# Fitting a minibinder to phosphocarrier protein Chr

The surface that the binder covered on phosphocarrier protein Chr, from Bacillaceae, was a largely hydrophobic patch formed by helices and edged by more polar loops. The binder was a helical miniprotein of 84 residues. All structures and outcomes described here were computed, and none was confirmed by experiment.

Target sequence: MRVKEMKIIKNLPVDSLIKFIETANTFESDIRIKGGNFTIDAKSIIGVLTLVRAGLEVTLITQGDDEEEALKAISHLLL

Starting binder sequence: SRQKIKDELLKLILARKAQAKSQEDFNEQLLDFFYQLAESKRGKEVGKRALRKIEKKGDKDLLKVFKEDESIQDDLADFFERIQ

Predicted complex (target, then binder):
């Protein structure tokens, strides 16, 4: 399991958030985004489009065979 | 299912409301969400329809408008179902 605390820097319009979800779905690992009062599946369009925005402080959690690659890819898309 | 998507959407919107600094902050975030949909290739029509319905109501309580206007929720549920 990999865990990374970070602040979402990048402003992500809807088309970019759709690409984010498509990228997340290429990984076998479970990918979660934990905020103050929420935890969402990074592979879920509803959670990502509704809750992800610039300025949020989140904890990224990846767990699976490709968890290192998933963490790197997902954090890069949010910076 | 459609109702499951609507239930999840409401839950997530309420979570967003709980983190907002004020009602005005939440209203701006919700409007920004629909503006970004209306500017996107995939969400253009659903975003435009939602914005027109919100403007027609004229109510400053956008959470109330969202919860009471099932057509906005239905449109979003259809959109999310299509792009999954």
């Amino acid at each position: 399991m990999r865990v990374k605390e970070m602040k979402i820097i990048k402003n992500l319009p809807v088309d970019s958030l759709i690409k984010f979800i498509e990228t997340a779905n290429t990984f076998e690992s479970d990918i979660r985004i934990k905020g103050g009062n929420f935890t969402i599946d990074a592979k879920s369009i509803i959670g990502v489009l509704t809750l992800v925005r610039a300025g949020l402080e989140v904890t990224l959690i990846t767990q699976g065979d490709d968890e290192e690659e998933a963490l790197k890819a997902i954090s890069h898309l949010l910076l | 299912s459609r109702q499951k998507i609507k239930d999840e959407l409401l839950k997530l919107i309420l979570a967003r409301k709980a983190q907002a600094k004020s009602q005005e902050d939440f209203n701006e975030q919700l409007l920004d969400f629909f503006y970004q949909l209306a500017e996107s290739k995939r969400g253009k029509e659903v975003g435009k329809r939602a914005l027109r319905k919100i403007e027609k109501k004229g109510d400053k309580d956008l959470l109330k408008v969202f919860k009471e206007d099932e057509s906005i929720q239905d449109d979003l549920a259809d959109f999310f179902e299509r792009i999954q």

Each variant was made from the best design so far, called the incumbent, and compared with it.

## 1. R42E

With R42E, predicted binding held steady. In a binder loop, Arg42 and its replacement Glu42 both rested against target Ile18, a contact that the carbon stem of either side chain can supply. The starting design remained the incumbent.

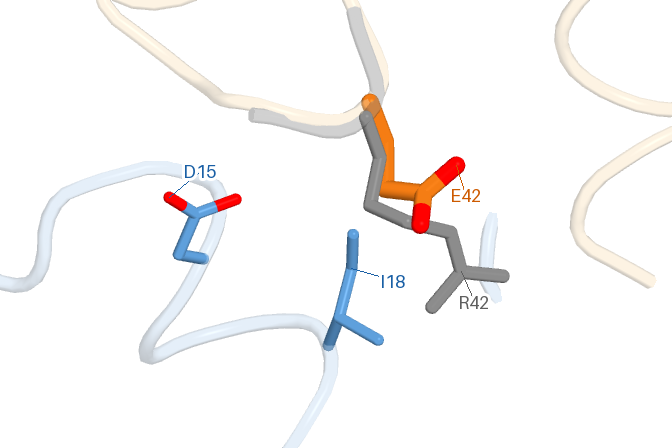
R42E is shown with the old side chain in gray, the new one in orange, and target Asp15 and Ile18 in blue. Here and below, any dashes link polar atoms that lie close in one sampled model; a bond that most other predictions lack is treated as absent in the text.

## 2. L12N/R16M

L12N/R16M was predicted to make a far tighter binder and became the incumbent. In binder helix 1, Leu12 had touched target Ile46, Thr50 and Leu51, whereas Asn12 kept only Leu51. Binder Arg16 had hydrogen-bonded to the backbone of target Thr50 but sat close to target Arg53, another positive charge. Neutral Met16 only grazed this area. Relief of repulsion plausibly explained the gain, although neither substitution was tested alone.

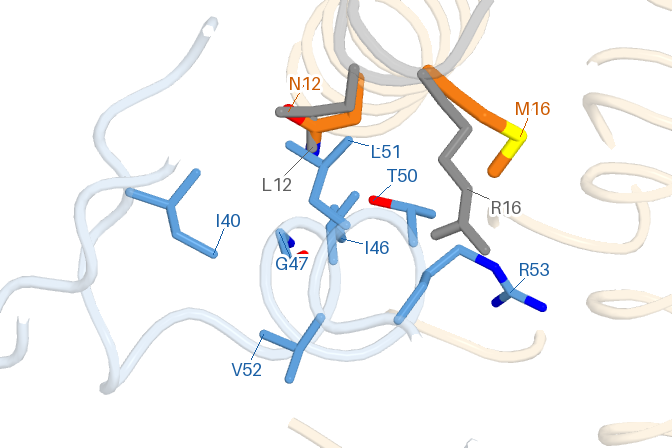
L12N/R16M is shown with target Ile46, Thr50, Leu51 and Arg53.

## 3. Q36W

If tested, Q36W would be expected to come out level with the incumbent. In binder helix 2, Gln36 had touched target Asn11 and hydrogen-bonded to target Arg53 and the target's Leu12 backbone. Trp36 kept the backbone bond and lay against target Pro13, Val14, Leu17 and Leu49. The added packing may only have offset the lost polar contacts, and Gln36 stayed.

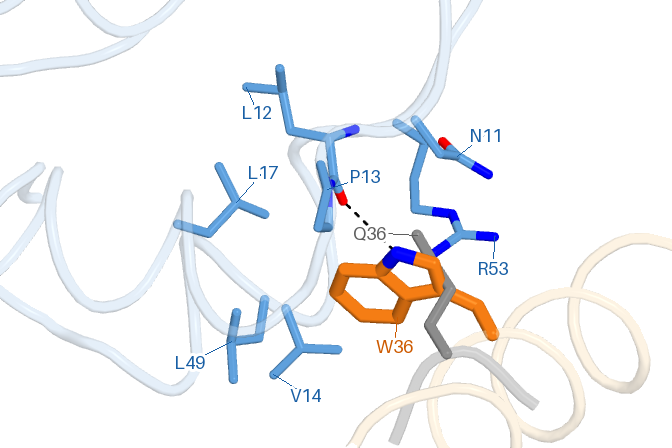
Q36W is shown with target Leu12, Val14, Leu49 and Arg53.

## 4. L9Y

Modelled binding dropped with L9Y. Leu9 in binder helix 1 had nestled against target Ile46, while Tyr9 merely brushed target Ile46 and Thr50. Binder Gln36 also lost its hydrogen bonds to the target. The larger ring apparently fitted this spot less well than leucine.

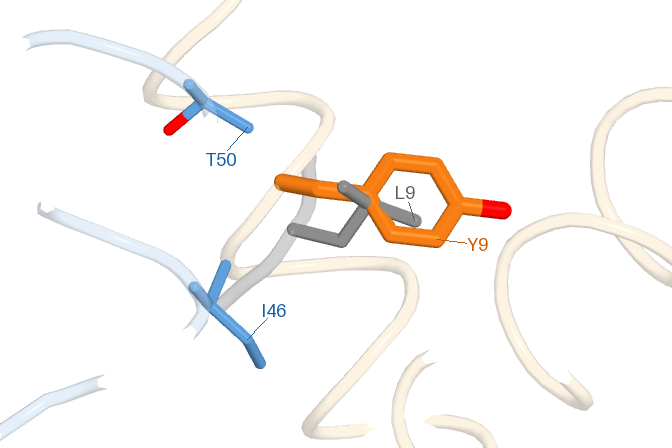
L9Y is shown with target Ile46 and Thr50.

## 5. F80L

F80L gave a looser binder in the prediction. Phe80 in binder helix 5 had spanned target Ile45, Ile46 and Leu49, but Leu80 no longer reached Leu49. Binder Ile5 and Phe79 lost contacts too. Since leucine is also hydrophobic, the ring's size and shape probably mattered.

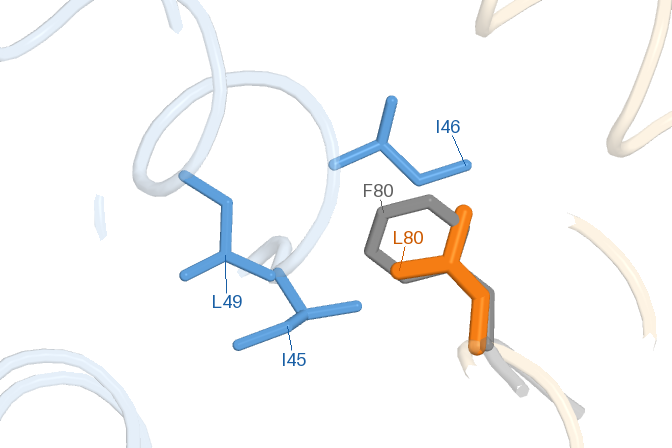
F80L is shown with target Ile45, Ile46 and Leu49.

## 6. R42E

R42E, now added to L12N/R16M, was expected to come out ahead and became the incumbent. Binder position 42 again touched target Ile18 with either side chain, while binder Gln36 shifted from target Asn11 to Val14. These contacts did not clearly explain the gain. A substitution that was neutral in one sequence could evidently help in another.

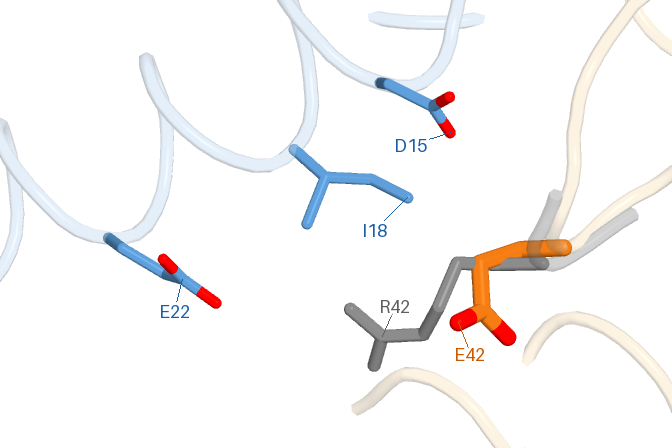
R42E is shown with target Asp15, Ile18 and Glu22.

## 7. E8Y/A18Q

With E8Y/A18Q, computed binding fell. In binder helix 1, Tyr8 leaned on target Ile46 as Glu8 had, and Gln18, like Ala18, scarcely reached target Asn37. The larger side chains found no new partners, but the contacts left the decline unexplained.

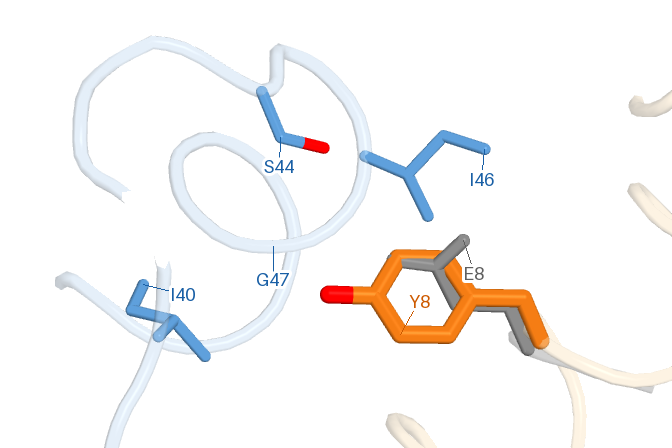
E8Y is shown with target Ser44, Ile46 and Gly47.

## 8. F79V

F79V was predicted to loosen binding. Phe79 in binder helix 5 had lain against target Leu49, whereas Val79 made no lasting contact with the target. Binder Glu42 also parted from target Ile18. Valine was probably too short to replace the ring.

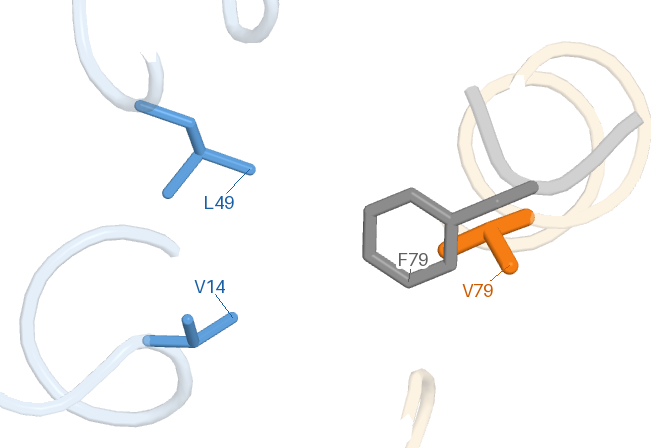
F79V is shown with target Val14 and Leu49.

## 9. Q84V

In a test, Q84V would be expected to match the incumbent. Gln84, the binder's last residue, had rested on target Ile45, which Val84 only skimmed. This terminal contact seemed to contribute little, and Gln84 stayed.

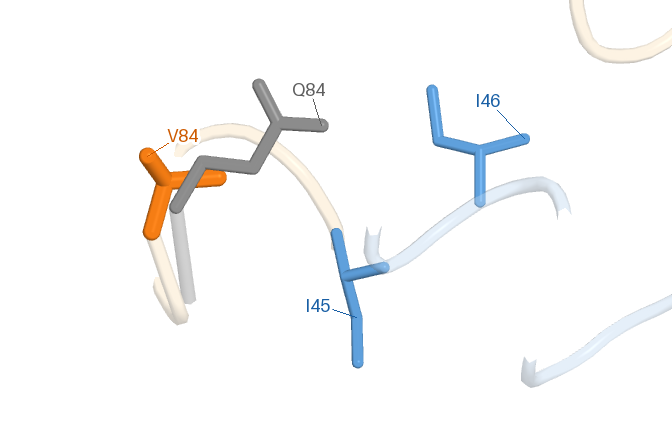
Q84V is shown with target Ile45 and Ile46.

## 10. E8H/F33Y

Predicted binding fell sharply with E8H/F33Y. Binder Glu8 had touched target Ile46, and Phe33 in binder helix 2 had covered target Leu49 and Thr50. The variant could not be placed reliably on the target, so its contacts were unknown. Burying a tyrosine hydroxyl can be costly, but either substitution could have been responsible.

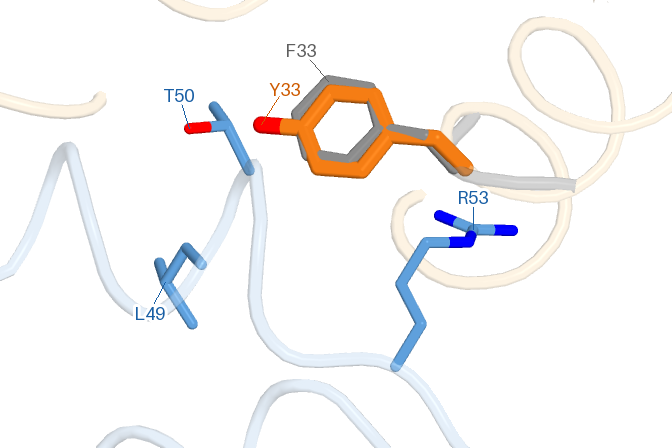
F33Y is shown with target Leu49, Thr50 and Arg53.

## 11. Q19E

Q19E made the modelled binder neither tighter nor looser and was not kept. Gln19 in binder helix 1 had touched target Asn37 and Phe38. Glu19 retained these contacts and added hydrogen bonds to target Asn37 and the backbone of the target's Gly36 and Asn37. Such bonds compete with water, which may explain why they brought no net benefit.

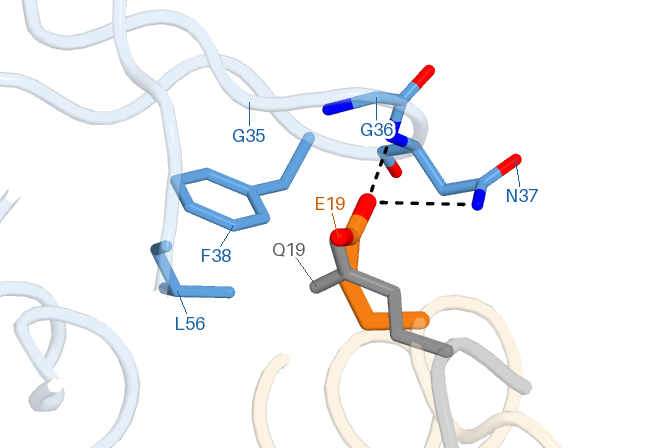
Q19E is shown with target Gly36, Asn37 and Phe38.

## 12. A15E

A15E was expected to finish level with the incumbent and was set aside. Ala15 in binder helix 1 had touched target Leu51, and Glu15 reached target Phe38 as well. Meanwhile, binder Gln19 lost its packing against target Asn37, so gains and losses may have cancelled.

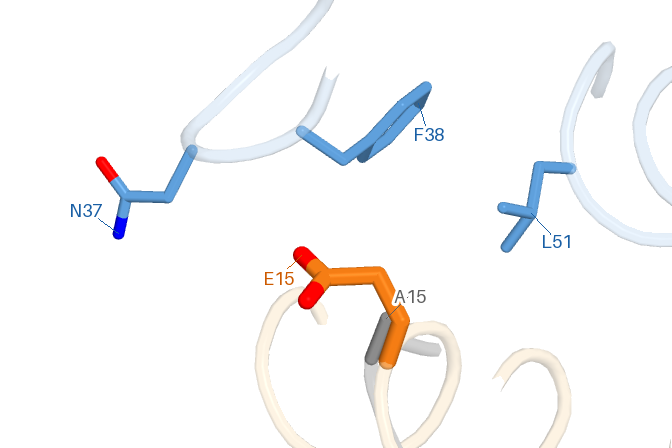
A15E is shown with target Asn37, Phe38 and Leu51.

## 13. Q29F/F33S

With Q29F/F33S, modelled binding dropped steeply. In binder helix 2, Phe29 settled against target Arg53, which Gln29 had hardly reached. Binder Ser33 hydrogen-bonded to the same arginine but gave up Phe33's contacts with target Leu49 and Thr50. Binder Gln36 also lost its bond to the target backbone. Lost hydrophobic cover was a likely cause, though the substitutions were not separated.

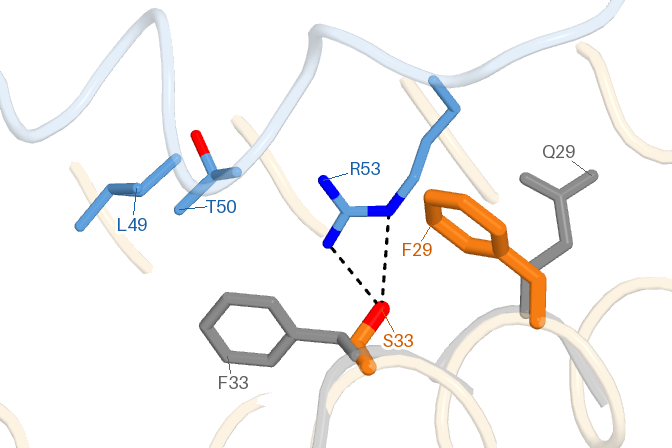
Q29F/F33S is shown with target Leu49, Thr50 and Arg53.

## 14. F80S

F80S was predicted to make a weaker binder. Binder Ser80 retained target Ile46 but lost the ring's contacts with target Ile45 and Leu49, and binder Gln36 lost its hydrogen bonds across the interface. As with leucine, a smaller side chain seemed unable to span this hydrophobic patch.

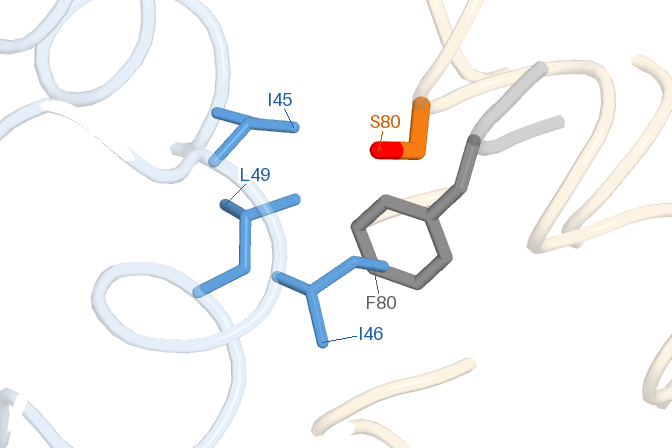
F80S is shown with target Ile45, Ile46 and Leu49.

## 15. N12Y

If tested, N12Y would be expected to trail the incumbent. Binder Asn12 had hydrogen-bonded to target Thr50 and touched target Leu51. Tyr12 spread over target Ile40, Ile46, Gly47 and Leu51, but the Thr50 bond disappeared, as did those made by binder Gln36. The broader contact apparently did not repay these losses.

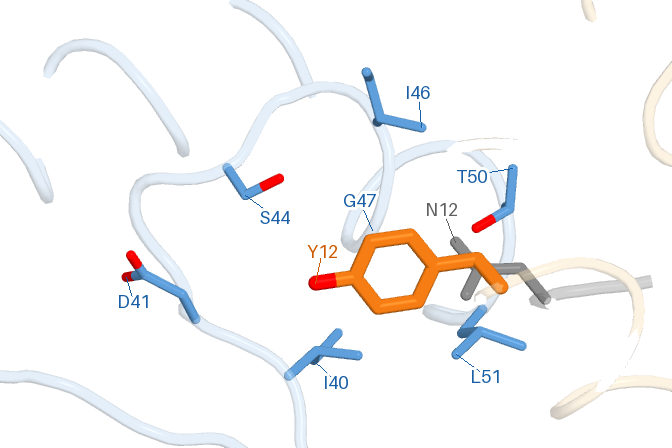
N12Y is shown with target Ile40, Ile46, Gly47, Thr50 and Leu51.

## 16. A15I/F33L

Computed binding rose with A15I/F33L, which became the incumbent. Binder Ile15 met target Leu51, as alanine had, but with a larger hydrophobic side chain. Binder Leu33 kept Phe33's contact with target Leu49 while releasing Thr50. Elsewhere, the backbone of binder Lys41 gained a hydrogen bond to target Asp15, and binder Phe79 left target Leu49. A better hydrophobic fit was plausible, but neither substitution could be credited alone.

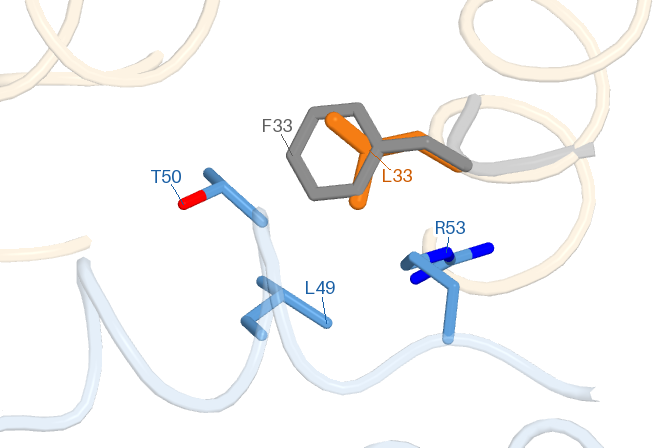
F33L is shown with target Leu49, Thr50 and Arg53.

## 17. L33Q

L33Q was predicted to make a far looser binder. Binder Gln33 traded leucine's contact with target Leu49 for a hydrogen bond to the backbone of target Thr50. Binder Gln36 also lost its hold on target Leu12 and Val14. Because glutamine is close to leucine in size, this single substitution suggested that the position needed a nonpolar side chain.

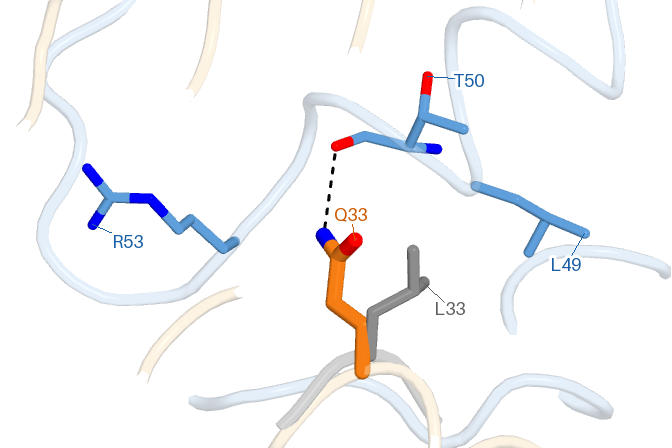
L33Q is shown with target Leu49, Thr50 and Arg53.

## 18. I83V

I83V was expected to come out even with the incumbent. In binder helix 5, Val83 touched target Ile18 and Ile45 just as Ile83 had. Isoleucine's extra carbon seemed dispensable, but without a gain the substitution was not kept.

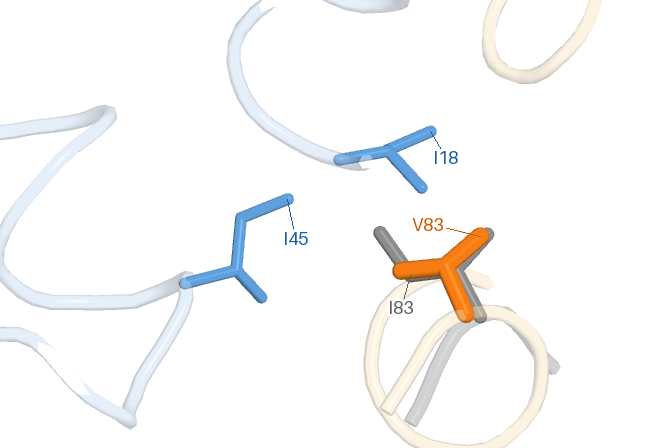
I83V is shown with target Ile18 and Ile45.

## 19. Q19M/E42Y

With Q19M/E42Y, predicted binding stayed about the same, and the incumbent stood. Binder Met19 gave up Gln19's bond to the backbone of target Asn37 and lay against target Asn37, Phe38 and Leu56. Binder Tyr42 kept target Ile18 and touched target Asp15, but the backbone bonds from binder positions 41 and 42 to that aspartate were lost. New packing may have balanced the missing bonds.

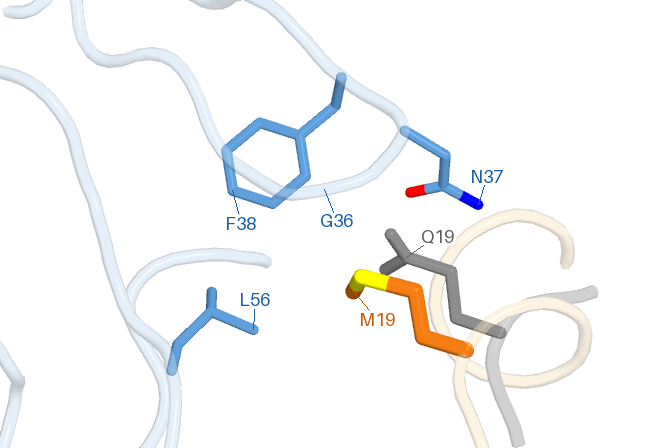
Q19M is shown with target Asn37, Phe38 and Leu56.

## The resulting design

The best design carried L12N/A15I/R16M/F33L/R42E and was predicted to bind far more tightly than the starting design.

Final binder sequence: SRQKIKDELLKNILIMKAQAKSQEDFNEQLLDLFYQLAESKEGKEVGKRALRKIEKKGDKDLLKVFKEDESIQDDLADFFERIQ

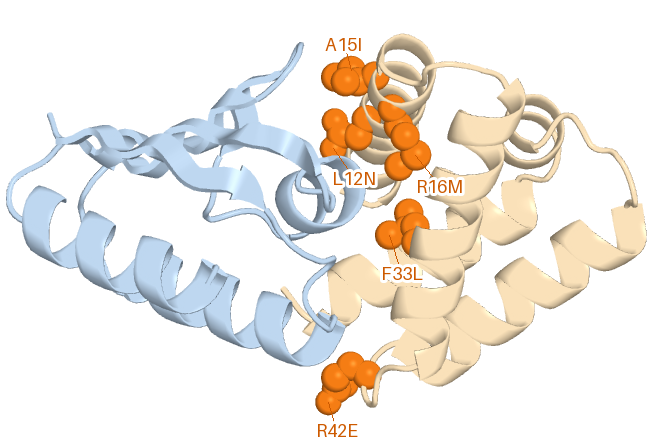
The final complex is shown with the target in pale blue, the binder in pale orange, and side chains that differ from the start as orange spheres.

## What this target wants from a binder

The predictions favored hydrophobic cover over target Ile45, Ile46, Leu49 and Leu51. On the binder, that meant a broad phenylalanine ring at position 80 and a nonpolar side chain such as leucine at 33, supported by Ile5, Ile15 and either isoleucine or valine at 83. Binder Leu37 and Ser40 covered target Val14, though neither was varied.

The favored polar contacts ran from binder Asn12 to target Thr50, from binder Gln36 to target Arg53 and the target's Leu12 backbone, and from the binder backbone at 41 and 42 to target Asp15. The predictions also favored neutral binder Met16 near target Arg53, introduced together with Asn12, and in that setting glutamate over arginine at binder position 42. Binder positions 19 and 84 tolerated the substitutions tried.

The predictions argued against shrinking binder Phe79 or Phe80, placing tyrosine at binder position 9 or 12, and, most strongly, exchanging the hydrophobic contact at binder position 33 for a hydrogen bond.